Biochemist: The site centres on a glycine, which leaves a target loop's backbone exposed. The target is a bacterial HTH cro/C1-type domain-containing protein, and the binder is a nanobody.

Target: MKDLNVAIDINKGMLGVINDMNELNFVDGIKTLNKLYGVTLKALARHTGINYSTLRCMCNTEDKCISNANCREAIQNLKVIYISK

Starting nanobody: QVKLEESGGGSVQAGGSLRLSCAASGHTYRIYSMGWFRQVPGKEREGVARIKTDDGDTWYADSVRDRFTISQDNAKNTVYLQMNSLKLEDTAIYYCTLVLAIGDDDADFIFVWGQGTQVTVSS

Predicted structure:
């Protein structure tokens, strides 16, 4: 049995969502990653640094519930993980 | 390895209906979600619908909302896409997609594409 590596088949559209994220469209970006591309809420929590319960709330209620500074930090964390330079 | 078995594609006149099916097998990790993307030749793949396995939460692209319905049979690891009121613009290759949650904490995932099935809508 081959070792299972994290085989992120990064969809070009998924990378576009992350590149376009900002404080204004943050909730829409998170919902798109979770609901359209199926990135798990636990993966998003780990990769953004945002609590699982807060992300679940964002996906279900449209309420951002975090500061713009925390949004920027979360976006940068996603870029490091999914858009390595 | 992991296999997605798609069926139900074909040709239909505008205003007609088709039902796509996709069964997942050969996986050792938990299924997080299943869904459908589509591709018109020369364009990028676009999301159509997705369903989250554990609670049945659904997502639809605006262009198909109210015309397409995604559903699942978790006992069979199968997802269905009921496509009603089909339009010429719905003509595309439809890909079943699968997300597997990896590890004890589910903090990683694998995204798997099916081989695709052609849907052709004619006037």
């Amino acid at each position: 049995m081959k070792d299972l590596n994290v085989a992120i088949d990064i969809n070009k559209g998924m990378l576009g969502v992350i590149n376009d994220m900002n404080e204004l469209n943050f909730v829409d970006g998170i919902k798109t990653l979770n609901k359209l591309y199926g990135v798990t809420l636990k993966a998003l929590a780990r990769h953004t640094g945002i609590n699982y319960s807060t992300l679940r709330c964002m996906c279900n209620t449209e309420d951002k519930c975090i500061s713009n500074a925390n949004c920027r930090e979360a976006i940068q964390n996603l870029k490091v993980i999914y858009i390595s330079k | 390895q992991v296999k997605l078995e798609e069926s139900g594609g074909g040709s239909v006149q505008a205003g007609g209906s088709l039902r796509l099916s996709c069964a997942a097998s050969g996986h050792t990790y938990r299924i997080y979600s299943m869904g459908w993307f589509r591709q018109v030749p020369g364009k990028e793949r676009e999301g159509v619908a997705r369903i989250k396995t554990d609670d049945g939460d659904t997502w639809y692209a605006d262009s198909v909302r109210d015309r397409f319905t995604i559903s699942q049979d978790n006992a069979k690891n199968t997802v269905y896409l009921q496509m009603n009121s089909l339009k010429l613009e719905d003509t595309a290759i439809y890909y079943c997609t699968l997300v597997l949650a990896i590890g004890d904490d589910d903090a990683d995932f694998i995204f798997v594409w099916g081989q695709g099935t052609q849907v052709t809508v004619s006037s």

Structural biologist: That is target Gly38, numbering sequentially along each chain. The structures and outcomes here are model predictions, plausible but unverified. Each candidate edits the template, our best nanobody so far.

Biochemist: Is Tyr32Asp+Val99Arg+Phe111Leu a gain, loss or wash?

Structural biologist: A large predicted loss. In the template, CDR1's Tyr32 hydrogen-bonds to target Asn34 and lies against Gly38 and Thr40. In CDR3, Val99 touches target Gly38 and Phe111 meets Tyr37. The candidate has no reliable pose, and no single edit can be blamed.

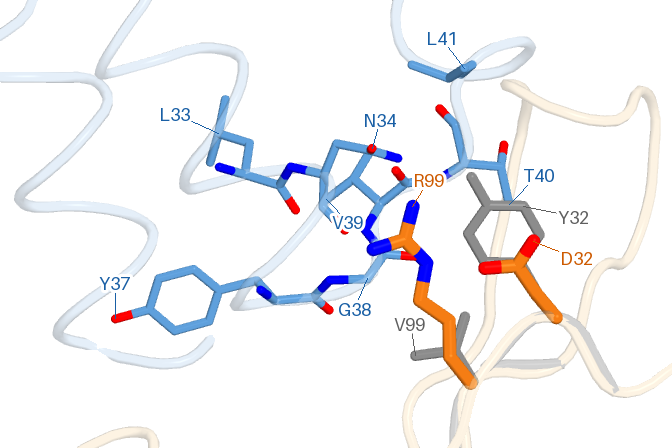
Tyr32Asp and Val99Arg overlaid on the template's pose near target Asn34, Gly38 and Thr40, with old side chains gray, new ones orange and target residues blue. Only one of the repeated predictions is pictured each time, with dashes for its possible hydrogen bonds; a bond that most other predictions lack is treated as absent in the text.

Biochemist: With Lys52Met, is binding increased, decreased or unchanged?

Structural biologist: About unchanged, as modelled. CDR2's Lys52 has no steady partner. Methionine rests against target Lys35, apparently adding little, so the template stays.

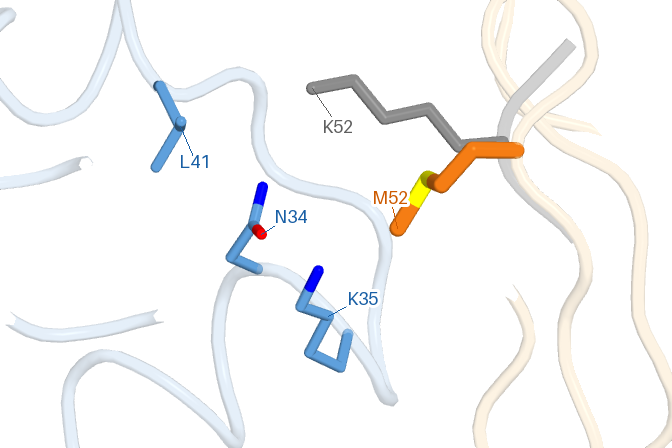
Lys52Met near target Asn34 and Lys35.

Biochemist: Does Val99Ile make it bind better?

Structural biologist: No, predicted binding is far worse. One extra carbon leaves the pose uncertain, suggesting that valine fits closely against target Gly38.

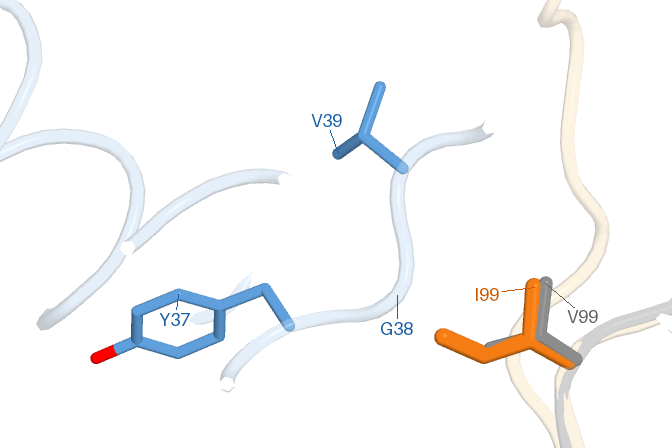
Val99Ile overlaid on the template's pose near target Tyr37, Gly38 and Val39.

Biochemist: Would Val99Trp improve on the template?

Structural biologist: No, a predicted step backward, with no dependable pose. The indole is probably too bulky for valine's spot against the target loop.

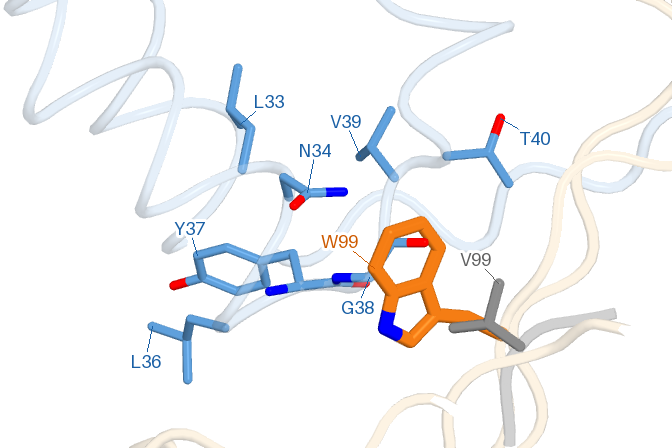
Val99Trp overlaid on the template's pose near target Tyr37, Gly38 and Thr40.

Biochemist: Does Ile110Asn do anything to binding?

Structural biologist: Yes, it weakens predicted binding and leaves the pose in doubt. CDR3's Ile110 has no steady target contact here, so contacts don't explain this.

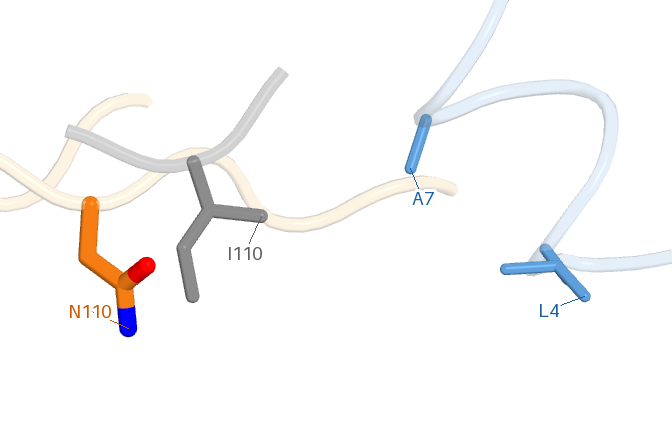
Ile110Asn near target Leu4 and Ala7.

Biochemist: Tyr29Val+Ser33Leu+Ala101Thr: gain, loss or wash?

Structural biologist: A large computed loss, without a credible pose. In CDR1, Tyr29 lies against target Leu4 and Ser33 grazes Gly38, while CDR3's Ala101 has no steady partner. Lost packing or crowding could each contribute.

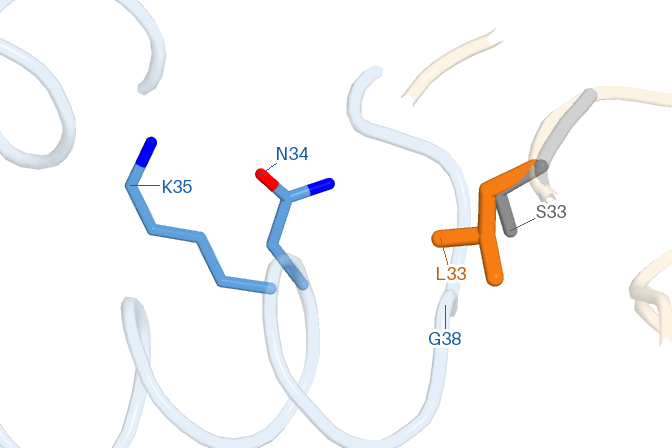
Ser33Leu overlaid on the template's pose near target Asn34, Lys35 and Gly38.

Biochemist: How would you classify Val99His?

Structural biologist: Decreased predicted binding, again with an uncertain pose. Every larger replacement fares worse against target Gly38, suggesting limited room, though size alone doesn't explain why isoleucine costs more than either ring.

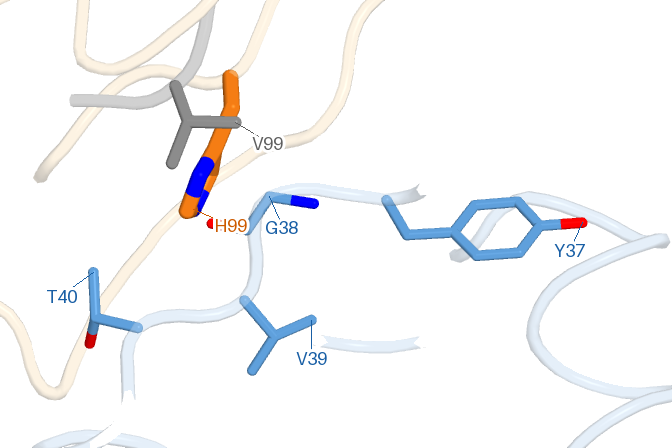
Val99His near target Tyr37, Gly38 and Val39.

Biochemist: Does Asp105Tyr+Asp108Val+Ile110Trp help binding?

Structural biologist: No, it is predicted to bind worse, and the pose is unresolved. These CDR3 edits remove Asp105's salt bridge to target Arg46, replace Asp108, which brushes target His47, and enlarge position 110. The lost charge pair is one possible cause.

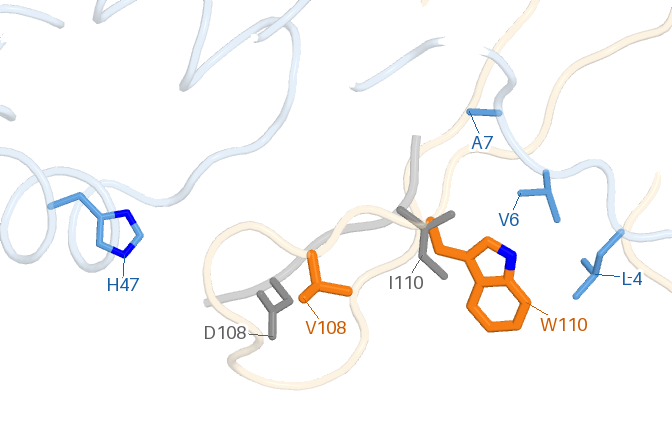
Asp108Val and Ile110Trp near target Leu4, Ala7 and His47.

Biochemist: Is Phe111Arg an improvement?

Structural biologist: No, a large step backward in the model, with no trustworthy pose. A flexible, charged side chain presumably cannot reproduce phenylalanine's packing against target Tyr37.

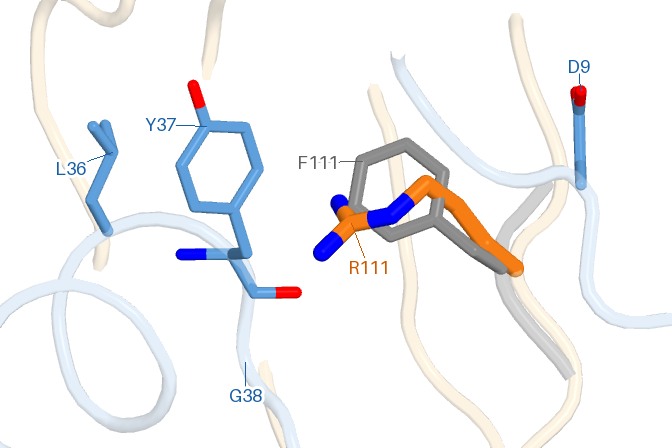
Phe111Arg overlaid on the template's pose near target Asp9 and Tyr37.

Biochemist: Does Ala107Pro have any effect?

Structural biologist: Yes, predicted binding weakens and the pose becomes unclear. Ala107 sits against target Arg46. Proline restricts the backbone and removes its amide hydrogen, which may distort CDR3.

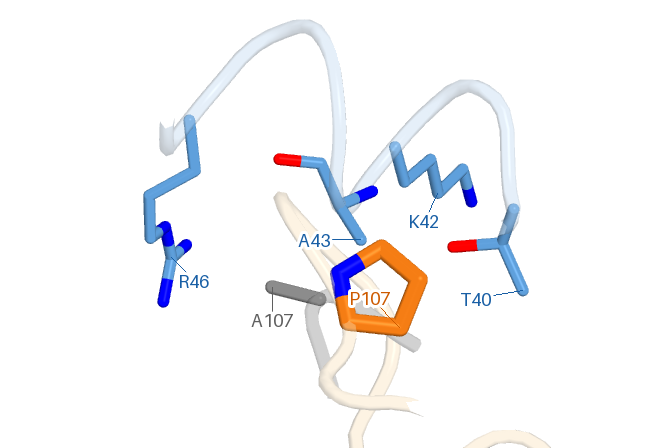
Ala107Pro overlaid on the template's pose near target Ala43 and Arg46.

Biochemist: Gain, loss or wash for Phe109Ala?

Structural biologist: A predicted loss, with no settled pose. CDR3's Phe109 covers target Val39 and Ala43, and a methyl group probably leaves that hydrophobic patch underfilled.

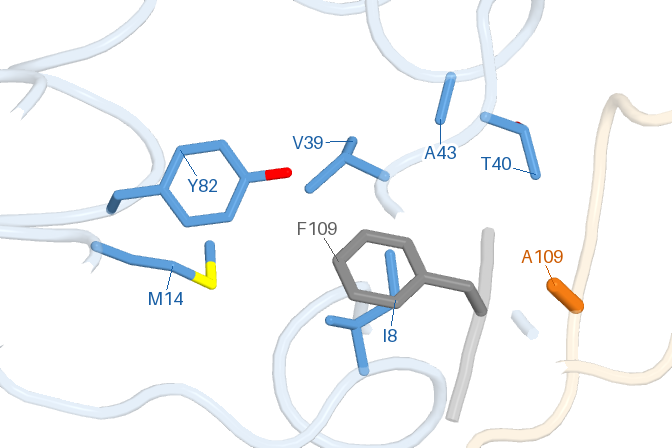
Phe109Ala near target Met14, Val39 and Ala43.

Biochemist: Is binding increased, decreased or unchanged with Ser33Thr?

Structural biologist: Decreased, by prediction, and the pose is doubtful. Serine only grazes target Gly38, but threonine's added methyl may crowd the approach to that loop.

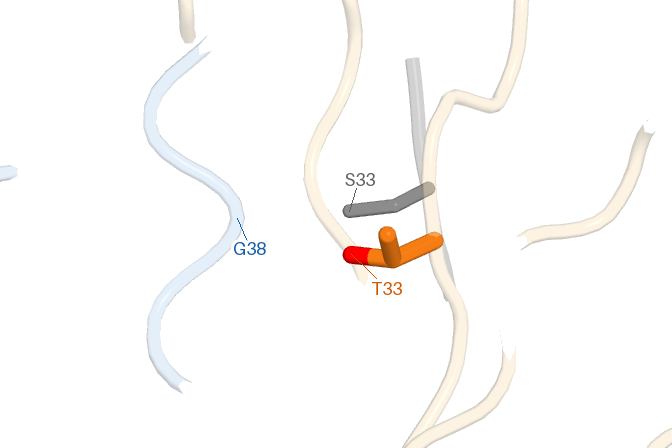
Ser33Thr near target Gly38.

Biochemist: Does Tyr32Leu+Lys52Met+Asp106Glu bind better?

Structural biologist: Yes, predicted binding rises greatly, and this becomes the template. The pose shifts. Leu32 keeps target Thr40 but gives up tyrosine's contacts with Asn34 and Gly38. Met52 now lies against target Gly38 and Thr40. Where CDR3's Asp106 bonded to target Thr40 through its backbone, the longer Glu106 hydrogen-bonds to Thr40 and packs against it and Lys42.

Binder Ser33 now nestles against target Gly38 and bonds to its backbone, and binder Ala107's backbone bonds to target His47. Binder Glu44 loses its packing with target Lys12, and binder Phe109 leaves target Ala43. A closer fit around the loop may explain the gain, but no edit earns sole credit, and Lys52Met alone is neutral.

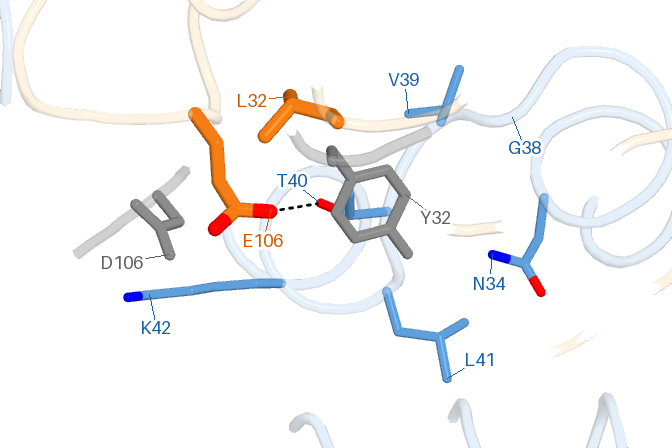
Tyr32Leu and Asp106Glu near target Asn34, Gly38, Thr40 and Lys42.

Biochemist: Would Arg50Phe+Glu106Arg+Ile110Leu improve on this template?

Structural biologist: No, a large predicted setback, with no reliable pose. CDR2's Arg50 bonds to target Leu36's backbone, which a phenyl ring cannot do, and lies against Tyr37 and Gly38. Arg106 would bring positive charge near target Lys42, and Ile110 now touches target Asp9. Any of the edits could contribute.

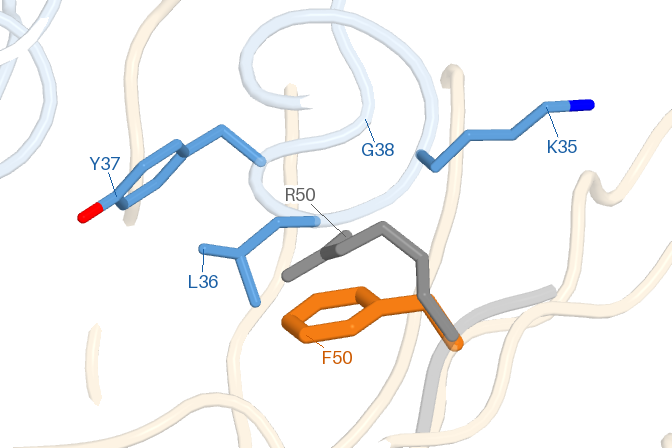
Arg50Phe overlaid on the template's pose near target Leu36, Tyr37 and Gly38.

Biochemist: Does Asp105Ser+Phe109Leu+Phe111Tyr change anything?

Structural biologist: Yes, modelled binding weakens sharply, and the pose is uncertain. Serine cannot keep the salt bridge to target Arg46. Phe109 now sits among target Ile8, Ile10, Met14, Val39, His47 and Tyr82, a pocket leucine may fill poorly. Tyr111 adds a hydroxyl near target Tyr37. These effects can't be separated.

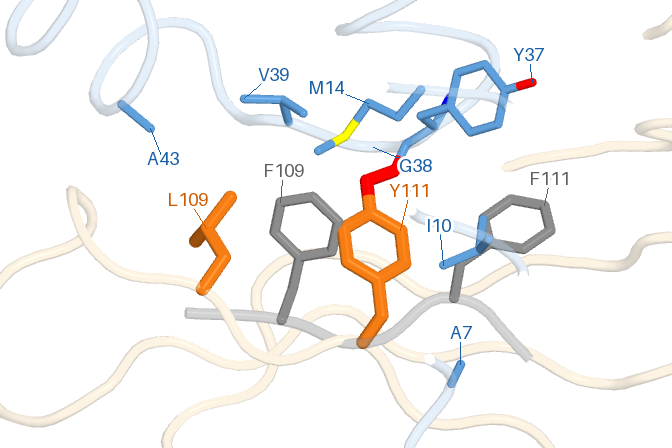
Phe109Leu and Phe111Tyr near target Ile10, Met14, Tyr37 and Val39.

Biochemist: And Phe111Leu alone: gain, loss or wash?

Structural biologist: A large predicted loss. Phe111 packs against target Tyr37 and pairs backbone to backbone with Asp9. Leucine loses both and touches target Ile10 instead, while binder Ser33 loses its packing on target Gly38. Considering arginine's result too, the aromatic ring seems to matter beyond hydrophobicity.

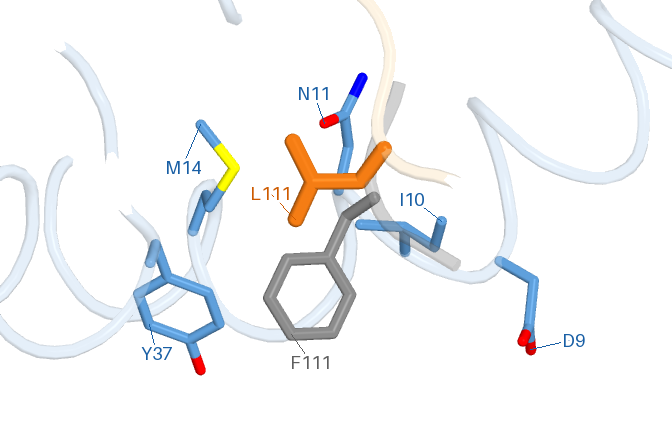
Phe111Leu near target Asp9, Ile10 and Tyr37.

Biochemist: How would you classify Ile110Lys?

Structural biologist: Increased predicted binding, so it becomes the template. Like isoleucine, lysine lies against target Asp9. Binder Ile102 and Asp108 gain packing on target Ala7, and Asp108 bonds to its backbone. Positive charge may suit Asp9, although no salt bridge appears. Polarity alone seems insufficient, since asparagine loses ground on the starting template.

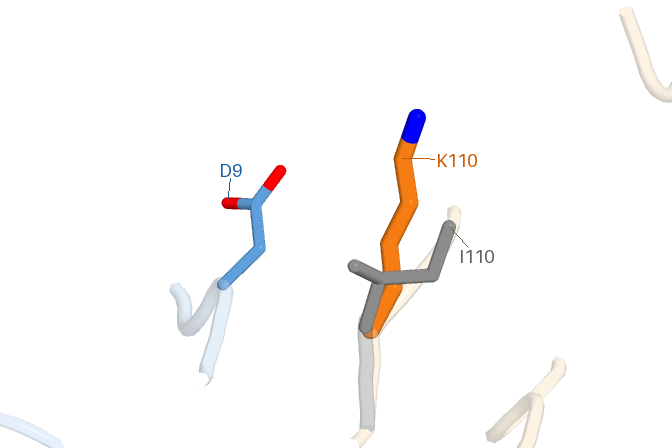
Ile110Lys near target Asp9.

Biochemist: Does Leu32Ile+Asp105Leu+Glu106Tyr make it bind better?

Structural biologist: No, predicted binding is far worse, without a credible pose. The candidate reshapes Leu32's contact with target Thr40 and removes the acids facing target Arg46 and Lys42. Losing those charges is a plausible but unisolated cause.

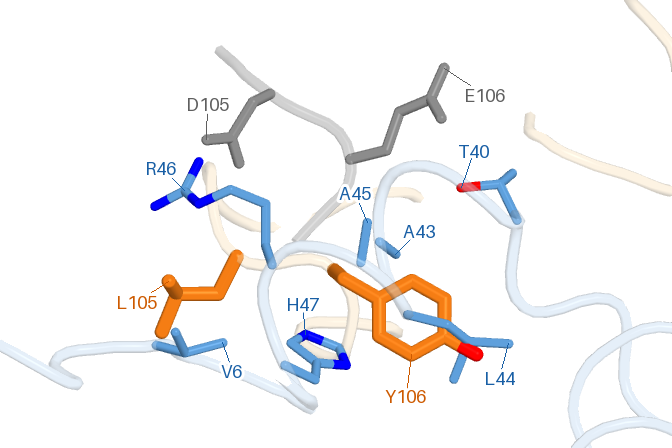
Glu106Tyr and Asp105Leu overlaid on the template's pose near target Thr40, Ala43 and Arg46.

Biochemist: Which design comes out best?

Structural biologist: The one carrying Tyr32Leu+Lys52Met+Asp106Glu+Ile110Lys. It is predicted to bind far better than the start, with a confidently modelled interface.

Final nanobody: QVKLEESGGGSVQAGGSLRLSCAASGHTYRILSMGWFRQVPGKEREGVARIMTDDGDTWYADSVRDRFTISQDNAKNTVYLQMNSLKLEDTAIYYCTLVLAIGDDEADFKFVWGQGTQVTVSS

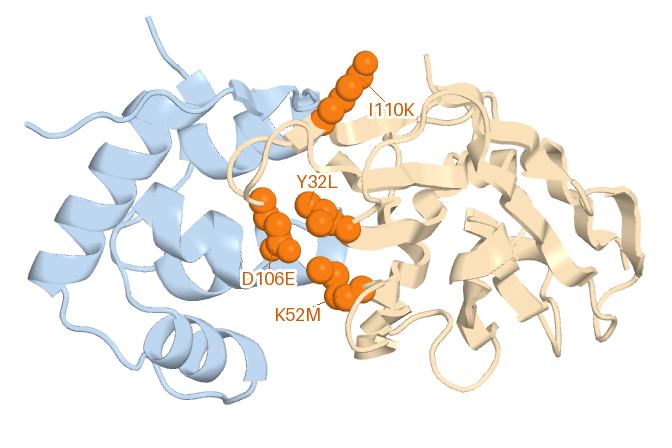
The final complex, with the target pale blue, the binder pale orange and side chains that differ from the start as orange spheres.

Biochemist: What does this target want from a binder?

Structural biologist: The predictions favor a close fit around target Gly38: small Ser33 and Val99, with Arg50 bonding to the neighbouring backbone. Leu32, Met52 and Glu106 work as a set around target Thr40. Binder Phe37 and Trp59 cover target Leu36.

They also favor CDR3 pairing with the backbone of the target's Ala7 to Asp9 strand, with Phe109 in the hydrophobic pocket, Phe111 against target Tyr37 and Lys110 beside target Asp9. Binder Asp57 and Asp105 form salt bridges to target Lys35 and Arg46, though neither is edited alone.

They disfavor extra bulk at binder positions 33 and 99, proline at 107, asparagine at 110, and losing the aromatic ring at 109 or 111.